# Substitutions in a nanobody against a MarR family regulator

The target is a DNA-binding transcriptional regulator of the MarR family from Corynebacterium.

Target sequence: MLLKRVRGARITRQLDLTFNESLVLSTIRDNPGITSGDIAEHLQSDKSTISRQLATLHTRGYVDKRKRDGNHRINDLALTSAGARALEQADDTWIRLTEAQLEGWTQREKDDFLALLRKFNAPR

Starting nanobody, numbered sequentially along the chain: QVQLVESGGGSVQAGGSLRLSCAASGNTFSINNMGWFRQAPGKEREGVAALMKIFGVTYYADSVKGRFTVSLDNAKNTVYLQMNSLKPEDTALYYCAAITEMMIGPTLNPEYYNYWGQGTQVTVSA

Here is the predicted structure of the unmutated complex.
Amino acid sequence: MLLKRVRGARITRQLDLTFNESLVLSTIRDNPGITSGDIAEHLQSDKSTISRQLATLHTRGYVDKRKRDGNHRINDLALTSAGARALEQADDTWIRLTEAQLEGWTQREKDDFLALLRKFNAPR
Amino acid sequence: QVQLVESGGGSVQAGGSLRLSCAASGNTFSINNMGWFRQAPGKEREGVAALMKIFGVTYYADSVKGRFTVSLDNAKNTVYLQMNSLKPEDTALYYCAAITEMMIGPTLNPEYYNYWGQGTQVTVSA
């Protein structure tokens, strides 16, 4: 019988964002002018899921639609200032959590982990 | 698909301690976050403490920091709220809640919680 005790780091700031919402925001940040269909392809998710996530993010003021000049095509997606700040906070949170998980690792262990991660992400 | 049952509520004098338990059953592998909320008579429900299961990271409301501790026993699918140095203003109906979607971190925003227990009463007398 194992009693697993959660030994958690405490954070001083909450962030009200799902992991999948953060992926949508980062995709928009990294691909100016991207459409919802392109996001669905990029994230390998179905279009209805992405549409719901975008609607939520728009309601929260994180994503906006930009009108294209002189064209009946109507909207590219863009982050608002609030959306960019939320994403920055999310990135900072994951960096802190990752650093906490690596606490106590030797430099060699960190280097080996990075090498394996680069191998995993290498082009085929 | 997830059921949450709170226990451990009761009456205690100011300065005392209580430990609340929340047993989860059903599809517990889908639970990513757990939280404790409370509602006093005539007041809105407020977040107390939250735990993100994957990293074991916790977050607390300012009013309970240093006095309350949330913890998880994965083997029993049970989250605990250890409440120390209790004050009369801690009197409330306490709810356990769960999020089955992956979050960036712990949250006290009730809108993300899609499963809720029925509550257990905590009464702190002066």
């Amino acid at each position: 019988m194992l009693l697993k005790r959660v030994r958690g780091a405490r954070i001083t700031r909450q962030l009200d964002l799902t992991f999948n919402e953060s992926l949508v925001l980062s995709t928009i940040r990294d691909n100016p002018g991207i459409t919802s269909g392109d996001i669905a392809e990029h994230l390998q998710s179905d279009k209805s899921t992405i549409s719901r996530q975008l609607a939520t993010l728009h309601t929260r003021g994180y994503v906006d639609k930009r009108k294209r000049d002189g064209n009946h095509r109507i909207n590219d997606l863009a982050l608002t200032s609030a959306g960019a700040r939320a994403l920055e906070q999310a990135d900072d949170t994951w960096i802190r959590l990752t650093e906490a998980q690596l606490e106590g690792w030797t430099q060699r262990e960190k280097d080996d982990f990075l090498a394996l991660l680069r191998k995993f992400n290498a082009p085929r | 698909q997830v059921q949450l049952v709170e226990s451990g509520g009761g009456s205690v004098q100011a300065g005392g301690s209580l430990r609340l338990s929340c047993a989860a059953s059903g599809n517990t592998f889908s639970i990513n976050n757990m939280g404790w909320f409370r509602q006093a008579p005539g007041k809105e429900r407020e977040g107390v403490a939250a735990l993100m299961k994957i990293f074991g990271v916790t977050y607390y409301a300012d009013s309970v920091k240093g006095r309350f501790t949330v913890s998880l026993d994965n083997a029993k699918n049970t989250v605990y709220l250890q409440m120390n140095s209790l004050k009369p203003e801690d009197t409330a109906l306490y709810y356990c809640a769960a999020i089955t979607e992956m979050m960036i971190g712990p949250t006290l925003n009730p809108e993300y919680y899609n499963y809720w227990g029925q509550g257990t009463q905590v009464t702190v007398s002066a």

All structures and binding effects described here are computed predictions, not measurements.

Mutant 1. With Thr58Tyr/Met103Gln, predicted affinity falls far below that of the starting design, which remains the baseline. In the binder, Met103 of CDR3 rests against target Thr18, while Thr58 of CDR2 only grazes target Ala9, Arg10 and Ile11. The mutant cannot be placed reliably, so neither the added bulk nor the added polarity can be singled out.

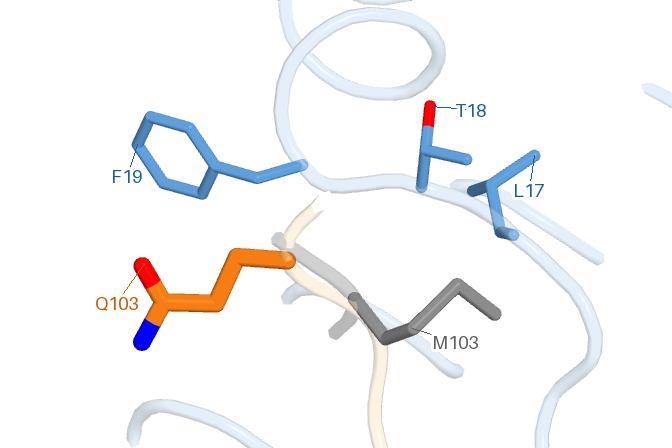
Met103Gln laid onto the baseline pose near target Leu17, Thr18 and Phe19, with the old side chain gray, the new one orange and target residues blue. Only one of the repeated predictions is pictured each time, with dashes for its possible hydrogen bonds; the text follows the consensus of the predictions, so the two can differ.

Mutant 2. Ile54Phe/Tyr112Arg increases predicted affinity and becomes the baseline. In CDR3, arginine keeps the tyrosine's hydrogen bond to the backbone of target Asp16 and adds salt bridges to Asp16 and Glu21. These plausibly outweigh trading a hydrogen bond with target Arg60 for a nearby like charge. The binder's new Phe54 in CDR2 only brushes the target, though it may contribute.

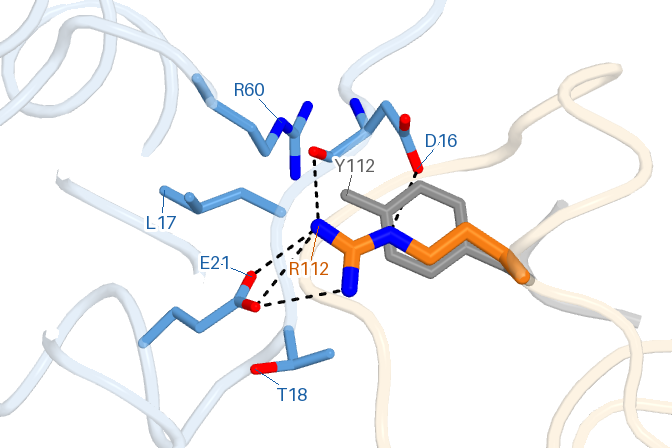
Tyr112Arg beside target Asp16, Glu21 and Arg60.

Mutant 3. Lys53Leu/Arg112Phe has lower predicted affinity than the baseline. Binder position 53, in CDR2, makes no lasting contact with either side chain. Phe112 lies against target Asp16, Thr18 and Arg60 but gives up the hydrogen bond and both salt bridges, suggesting that packing alone serves this charged patch less well.

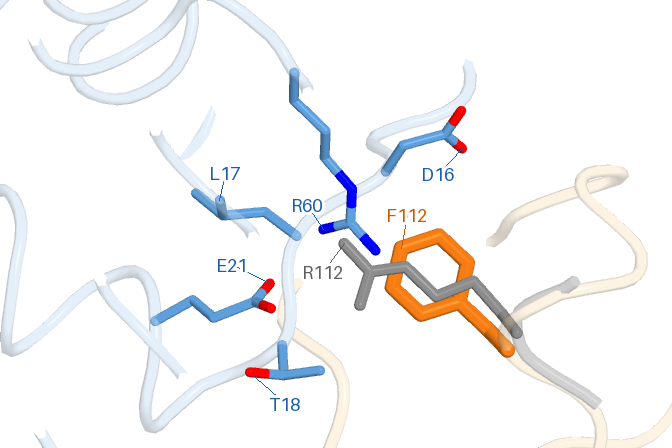
Arg112Phe with target Asp16, Thr18, Glu21 and Arg60.

Mutant 4. For Gly56Gln/Glu101Gly, predicted affinity decreases sharply. In the baseline, binder Gly56 skims target Arg5, and binder Glu101 leans on target Thr18. The mutant has no dependable bound model. Removing a glycine from CDR2 and adding one to CDR3 could disturb the shape of either loop.

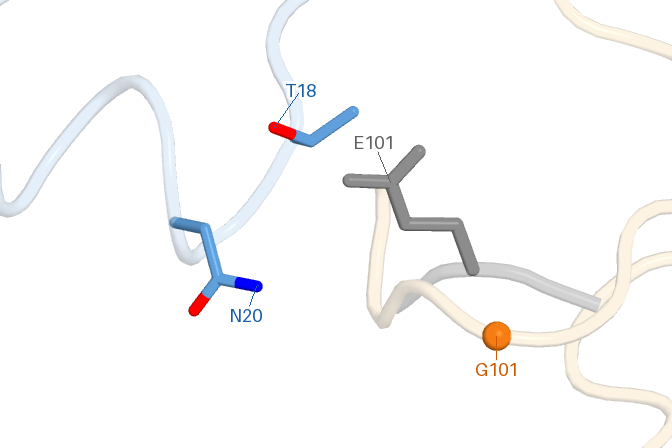
Glu101Gly superimposed on the baseline pose, near target Thr18 and Asn20.

Mutant 5. With Phe29Ser/Val57Leu, predicted affinity rises, and both substitutions are carried forward. Where valine in CDR2 touches only target Ile11, the longer leucine also reaches Ala9, Trp94 and Leu97. Its neighbor Thr58 gains backbone hydrogen bonds to target Ala9 and Ile11. Better filling of this hydrophobic patch is a likely cause, although the CDR1 substitution, which has no steady target contact, is not tested separately.

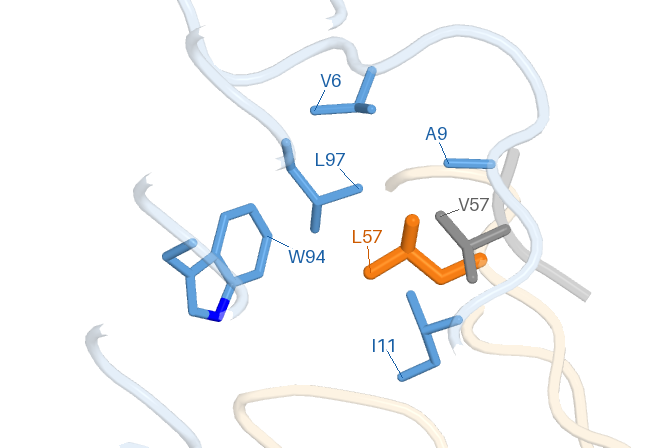
Val57Leu among target Ala9, Ile11, Trp94 and Leu97.

Mutant 6. Phe54Leu/Met103Phe gives much lower predicted affinity. Beforehand, binder Phe54 touches target Lys4, and binder Met103 runs along target Asp16, Leu17 and Thr18. A rigid ring may follow that loop less well than flexible methionine, but there is no trustworthy pose to check this against.

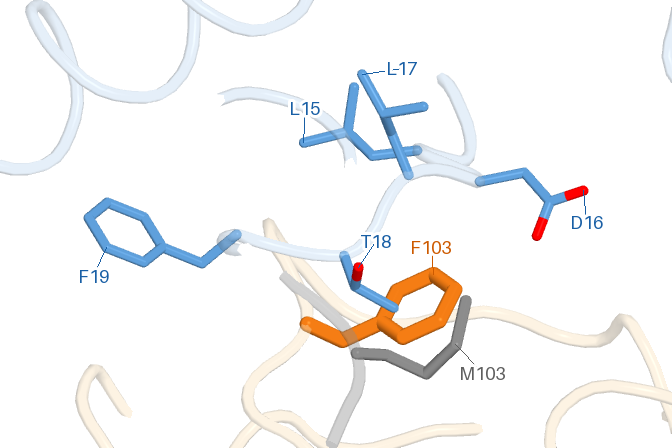
Met103Phe alongside target residues Leu15 to Phe19.

Mutant 7. Under Ile104Tyr/Arg112Tyr, predicted affinity falls steeply. In CDR3, Tyr104 keeps the isoleucine's contacts with target Leu17, Phe19 and Ser22, adds packing against Thr18, Ala90 and Trp94, and forms a hydrogen bond with Ser22. However, its backbone bond to target Trp94 disappears, as do the salt bridges from binder position 112. The extra contacts apparently fail to repay these losses, or the ring itself fits poorly.

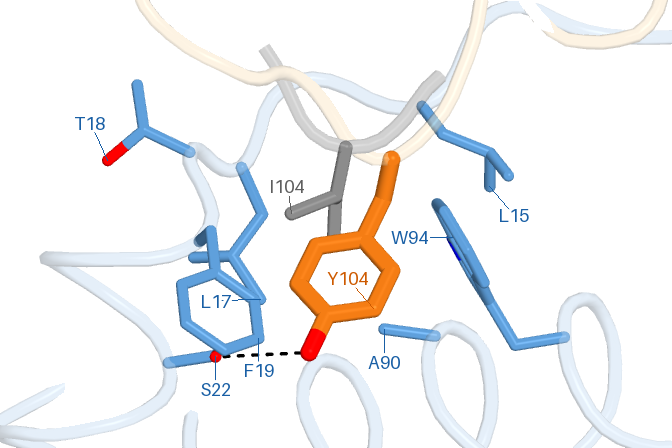
Ile104Tyr among target Leu17, Phe19, Ser22, Ala90 and Trp94.

Mutant 8. Asn32Asp/Lys53Val has higher predicted affinity and becomes the baseline. Neither binder position, in CDR1 and CDR2 respectively, touches the target consistently before or after, so the contacts do not explain the gain. An indirect effect through loop shape or the more negative net charge is possible.

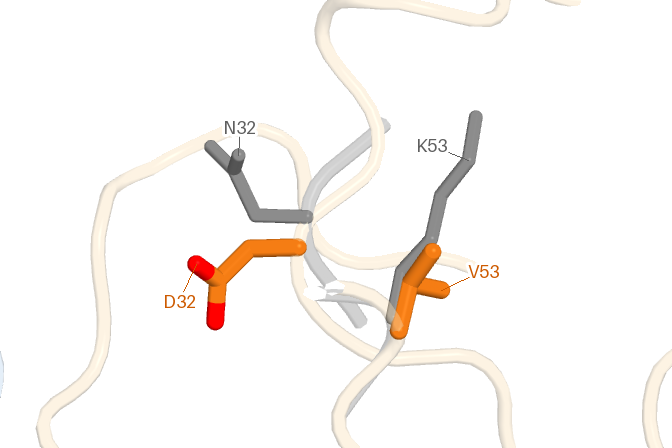
Asn32Asp and Lys53Val, with no target residue near enough to be drawn.

Mutant 9. With Met102Leu/Ile104Tyr, predicted affinity decreases greatly. In CDR3, leucine preserves the methionine's packing and backbone bond with target Phe19. Tyrosine retains the isoleucine's contacts, adding packing against target Ala90 and Trp94 and a hydrogen bond to Asp91. Yet binder Phe55 loses its hold on target Val6 and Gly8, and binder Leu57 leaves target Trp94, as in mutant 7. The larger ring may therefore unsettle CDR2, although neither mutant isolates it.

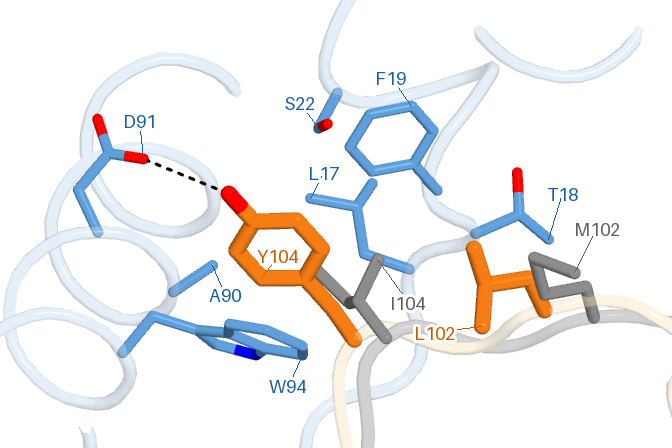
Met102Leu and Ile104Tyr with target Leu17, Phe19, Asp91 and Trp94.

Mutant 10. For Leu57Ile/Arg112Gln, predicted affinity is far lower. The baseline has binder Leu57 against target Ala9, Trp94 and Leu97, and binder Arg112 paired with target Asp16 and Glu21. The mutant's placement is uncertain, but neutral glutamine cannot form salt bridges, and isoleucine, which branches nearer the backbone, may fit the hydrophobic patch less well.

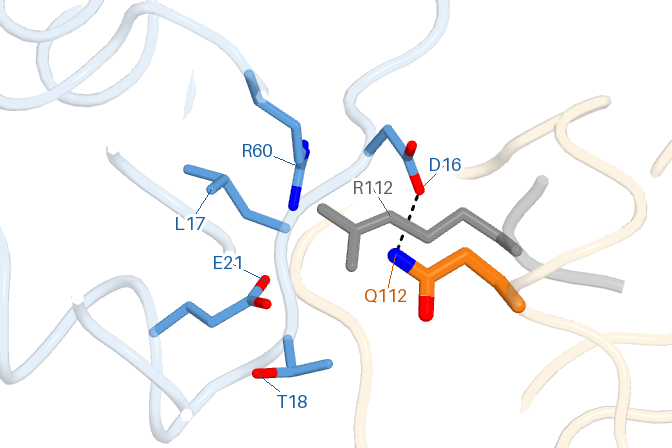
Arg112Gln near target Asp16, Glu21 and Arg60.

Mutant 11. Leu57Val/Arg112Tyr restores two starting residues, and predicted affinity falls by a wide margin. Valine exchanges the leucine's contacts for target Ile11 alone, and CDR2 loses backbone bonds to target Gly8, Ala9 and Ile11. Tyrosine offers hydrogen bonds to target Glu21 and Arg60 in place of the arginine's salt bridges. Both changes probably count, in keeping with mutants 2 and 5.

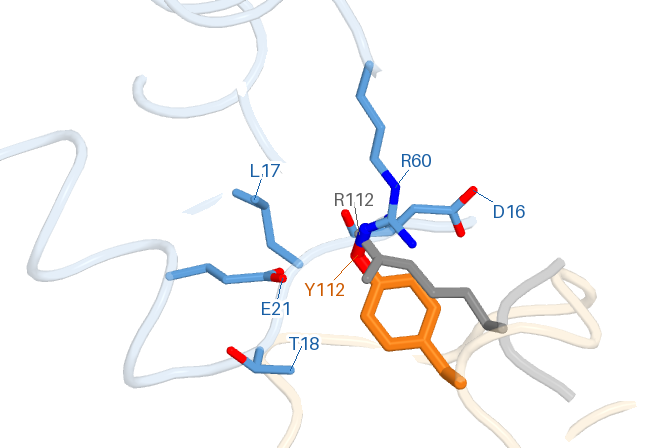
Arg112Tyr beside target Asp16, Thr18, Glu21 and Arg60.

Mutant 12. Thr58Ser/Tyr59His brings a large decrease in predicted affinity. Serine loses the threonine's backbone bonds to target Ala9 and Ile11, and histidine touches only target Gln14, whereas tyrosine spans Ile11 to Gln14. Threonine's preference for an extended backbone and tyrosine's broader ring may both help hold CDR2 along this target loop.

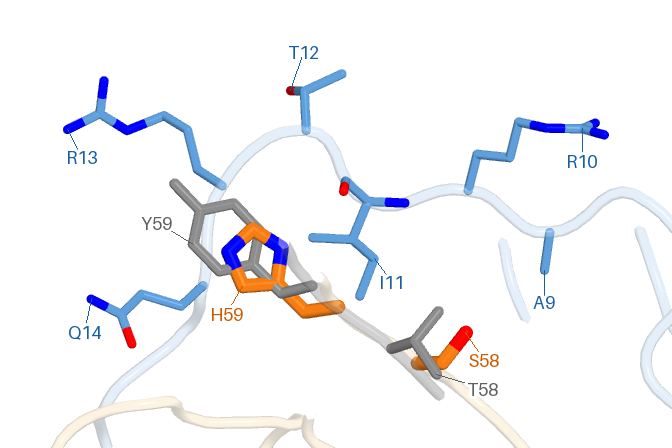
Thr58Ser and Tyr59His along target residues Ala9 to Gln14.

Mutant 13. With Phe54Ile/Ile104Ser, predicted affinity is much lower. Binder Phe54 starts out against target Leu3, and binder Ile104 against target Leu17, Phe19 and Ser22. No reliable pose emerges for the mutant. Small, polar serine would be expected to leave that largely hydrophobic site underfilled, though losing the ring at 54 may also matter.

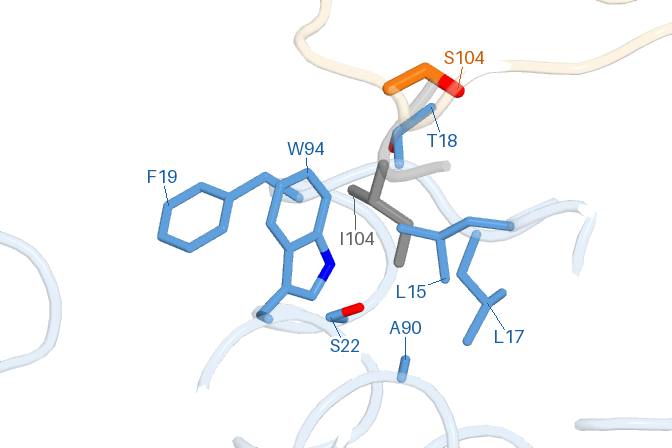
Ile104Ser among target Leu17, Phe19, Ser22 and Trp94.

Mutant 14. Phe55Asp/Glu101Met decreases predicted affinity. Methionine touches target Thr18 just as glutamate does. In CDR2, aspartate gains a salt bridge to target Arg96 but forfeits the ring's packing with target Leu3, Val6 and Trp94 and the backbone bond to Gly8. Binder Leu57 also parts from target Trp94 and Leu97. The ion pair, even with new contacts from binder Phe54, seems insufficient compensation.

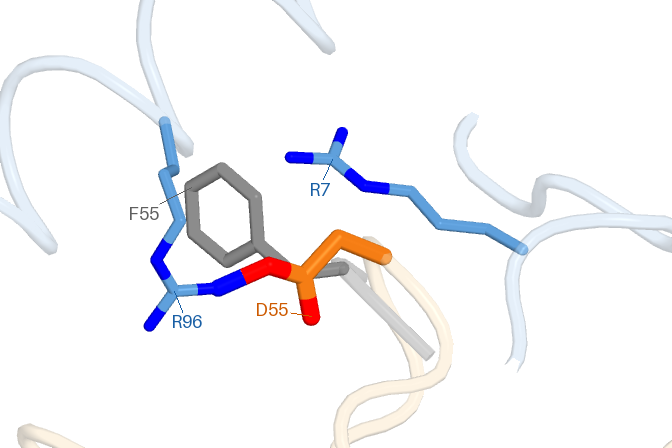
Phe55Asp near target Arg7 and Arg96, with the baseline binder laid onto the mutant's pose.

Mutant 15. For Leu57Ala/Asn109Leu, predicted affinity falls. Alanine scarcely reaches the target patch of Ala9, Trp94 and Leu97 that leucine occupies. In CDR3, Leu109 rests against target Gln14 and Asp16 but cannot reproduce the asparagine's hydrogen bond to Asp16. Either loss could account for the result.

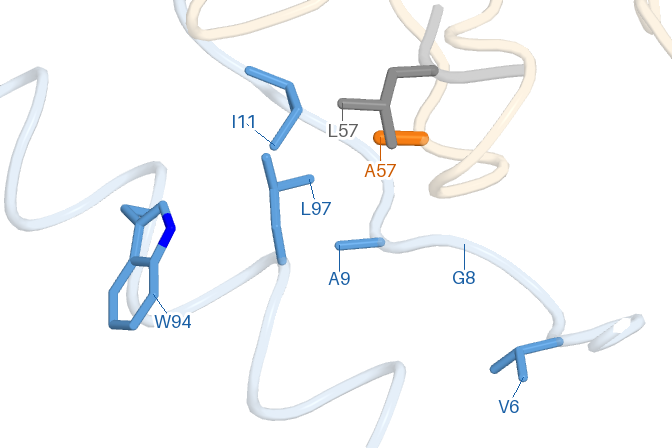
Leu57Ala with target Ala9, Ile11, Trp94 and Leu97.

The best design is mutant 8, which carries Phe29Ser/Asn32Asp/Lys53Val/Ile54Phe/Val57Leu/Tyr112Arg. Its predicted affinity is far higher than that of the starting nanobody, and its interface is modelled with moderate confidence.

Final sequence: QVQLVESGGGSVQAGGSLRLSCAASGNTSSIDNMGWFRQAPGKEREGVAALMVFFGLTYYADSVKGRFTVSLDNAKNTVYLQMNSLKPEDTALYYCAAITEMMIGPTLNPERYNYWGQGTQVTVSA

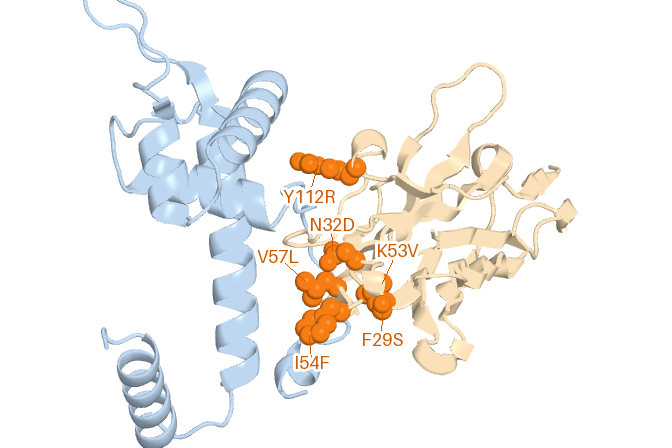
The final complex, with the target pale blue, the binder pale orange and side chains that differ from the start as orange spheres.

The predictions favor a binder that follows the target from Gly8 to Phe19 with backbone hydrogen bonds from both CDR2 and CDR3. Since all substitutions come in pairs, preferences at single positions are inferences. In CDR2, the favored side chains are phenylalanine at 55 for target Leu3, Val6 and Trp94, leucine at 57 to reach target Trp94 and Leu97, and threonine and tyrosine at 58 and 59 along the target loop. In CDR3, they are flexible methionine at 103, a medium-sized hydrophobic residue such as isoleucine at 104, a hydrogen-bonding group at 109 for target Asp16, and arginine at 112 to pair with target Asp16 and Glu21.

The predictions argue against a negative charge at binder position 55, shorter or beta-branched residues at 57, tyrosine or serine at 104, neutral residues at 112, and exchanging glycines in the contact loops. They favor keeping both loops seated over adding contacts at one site at the expense of another.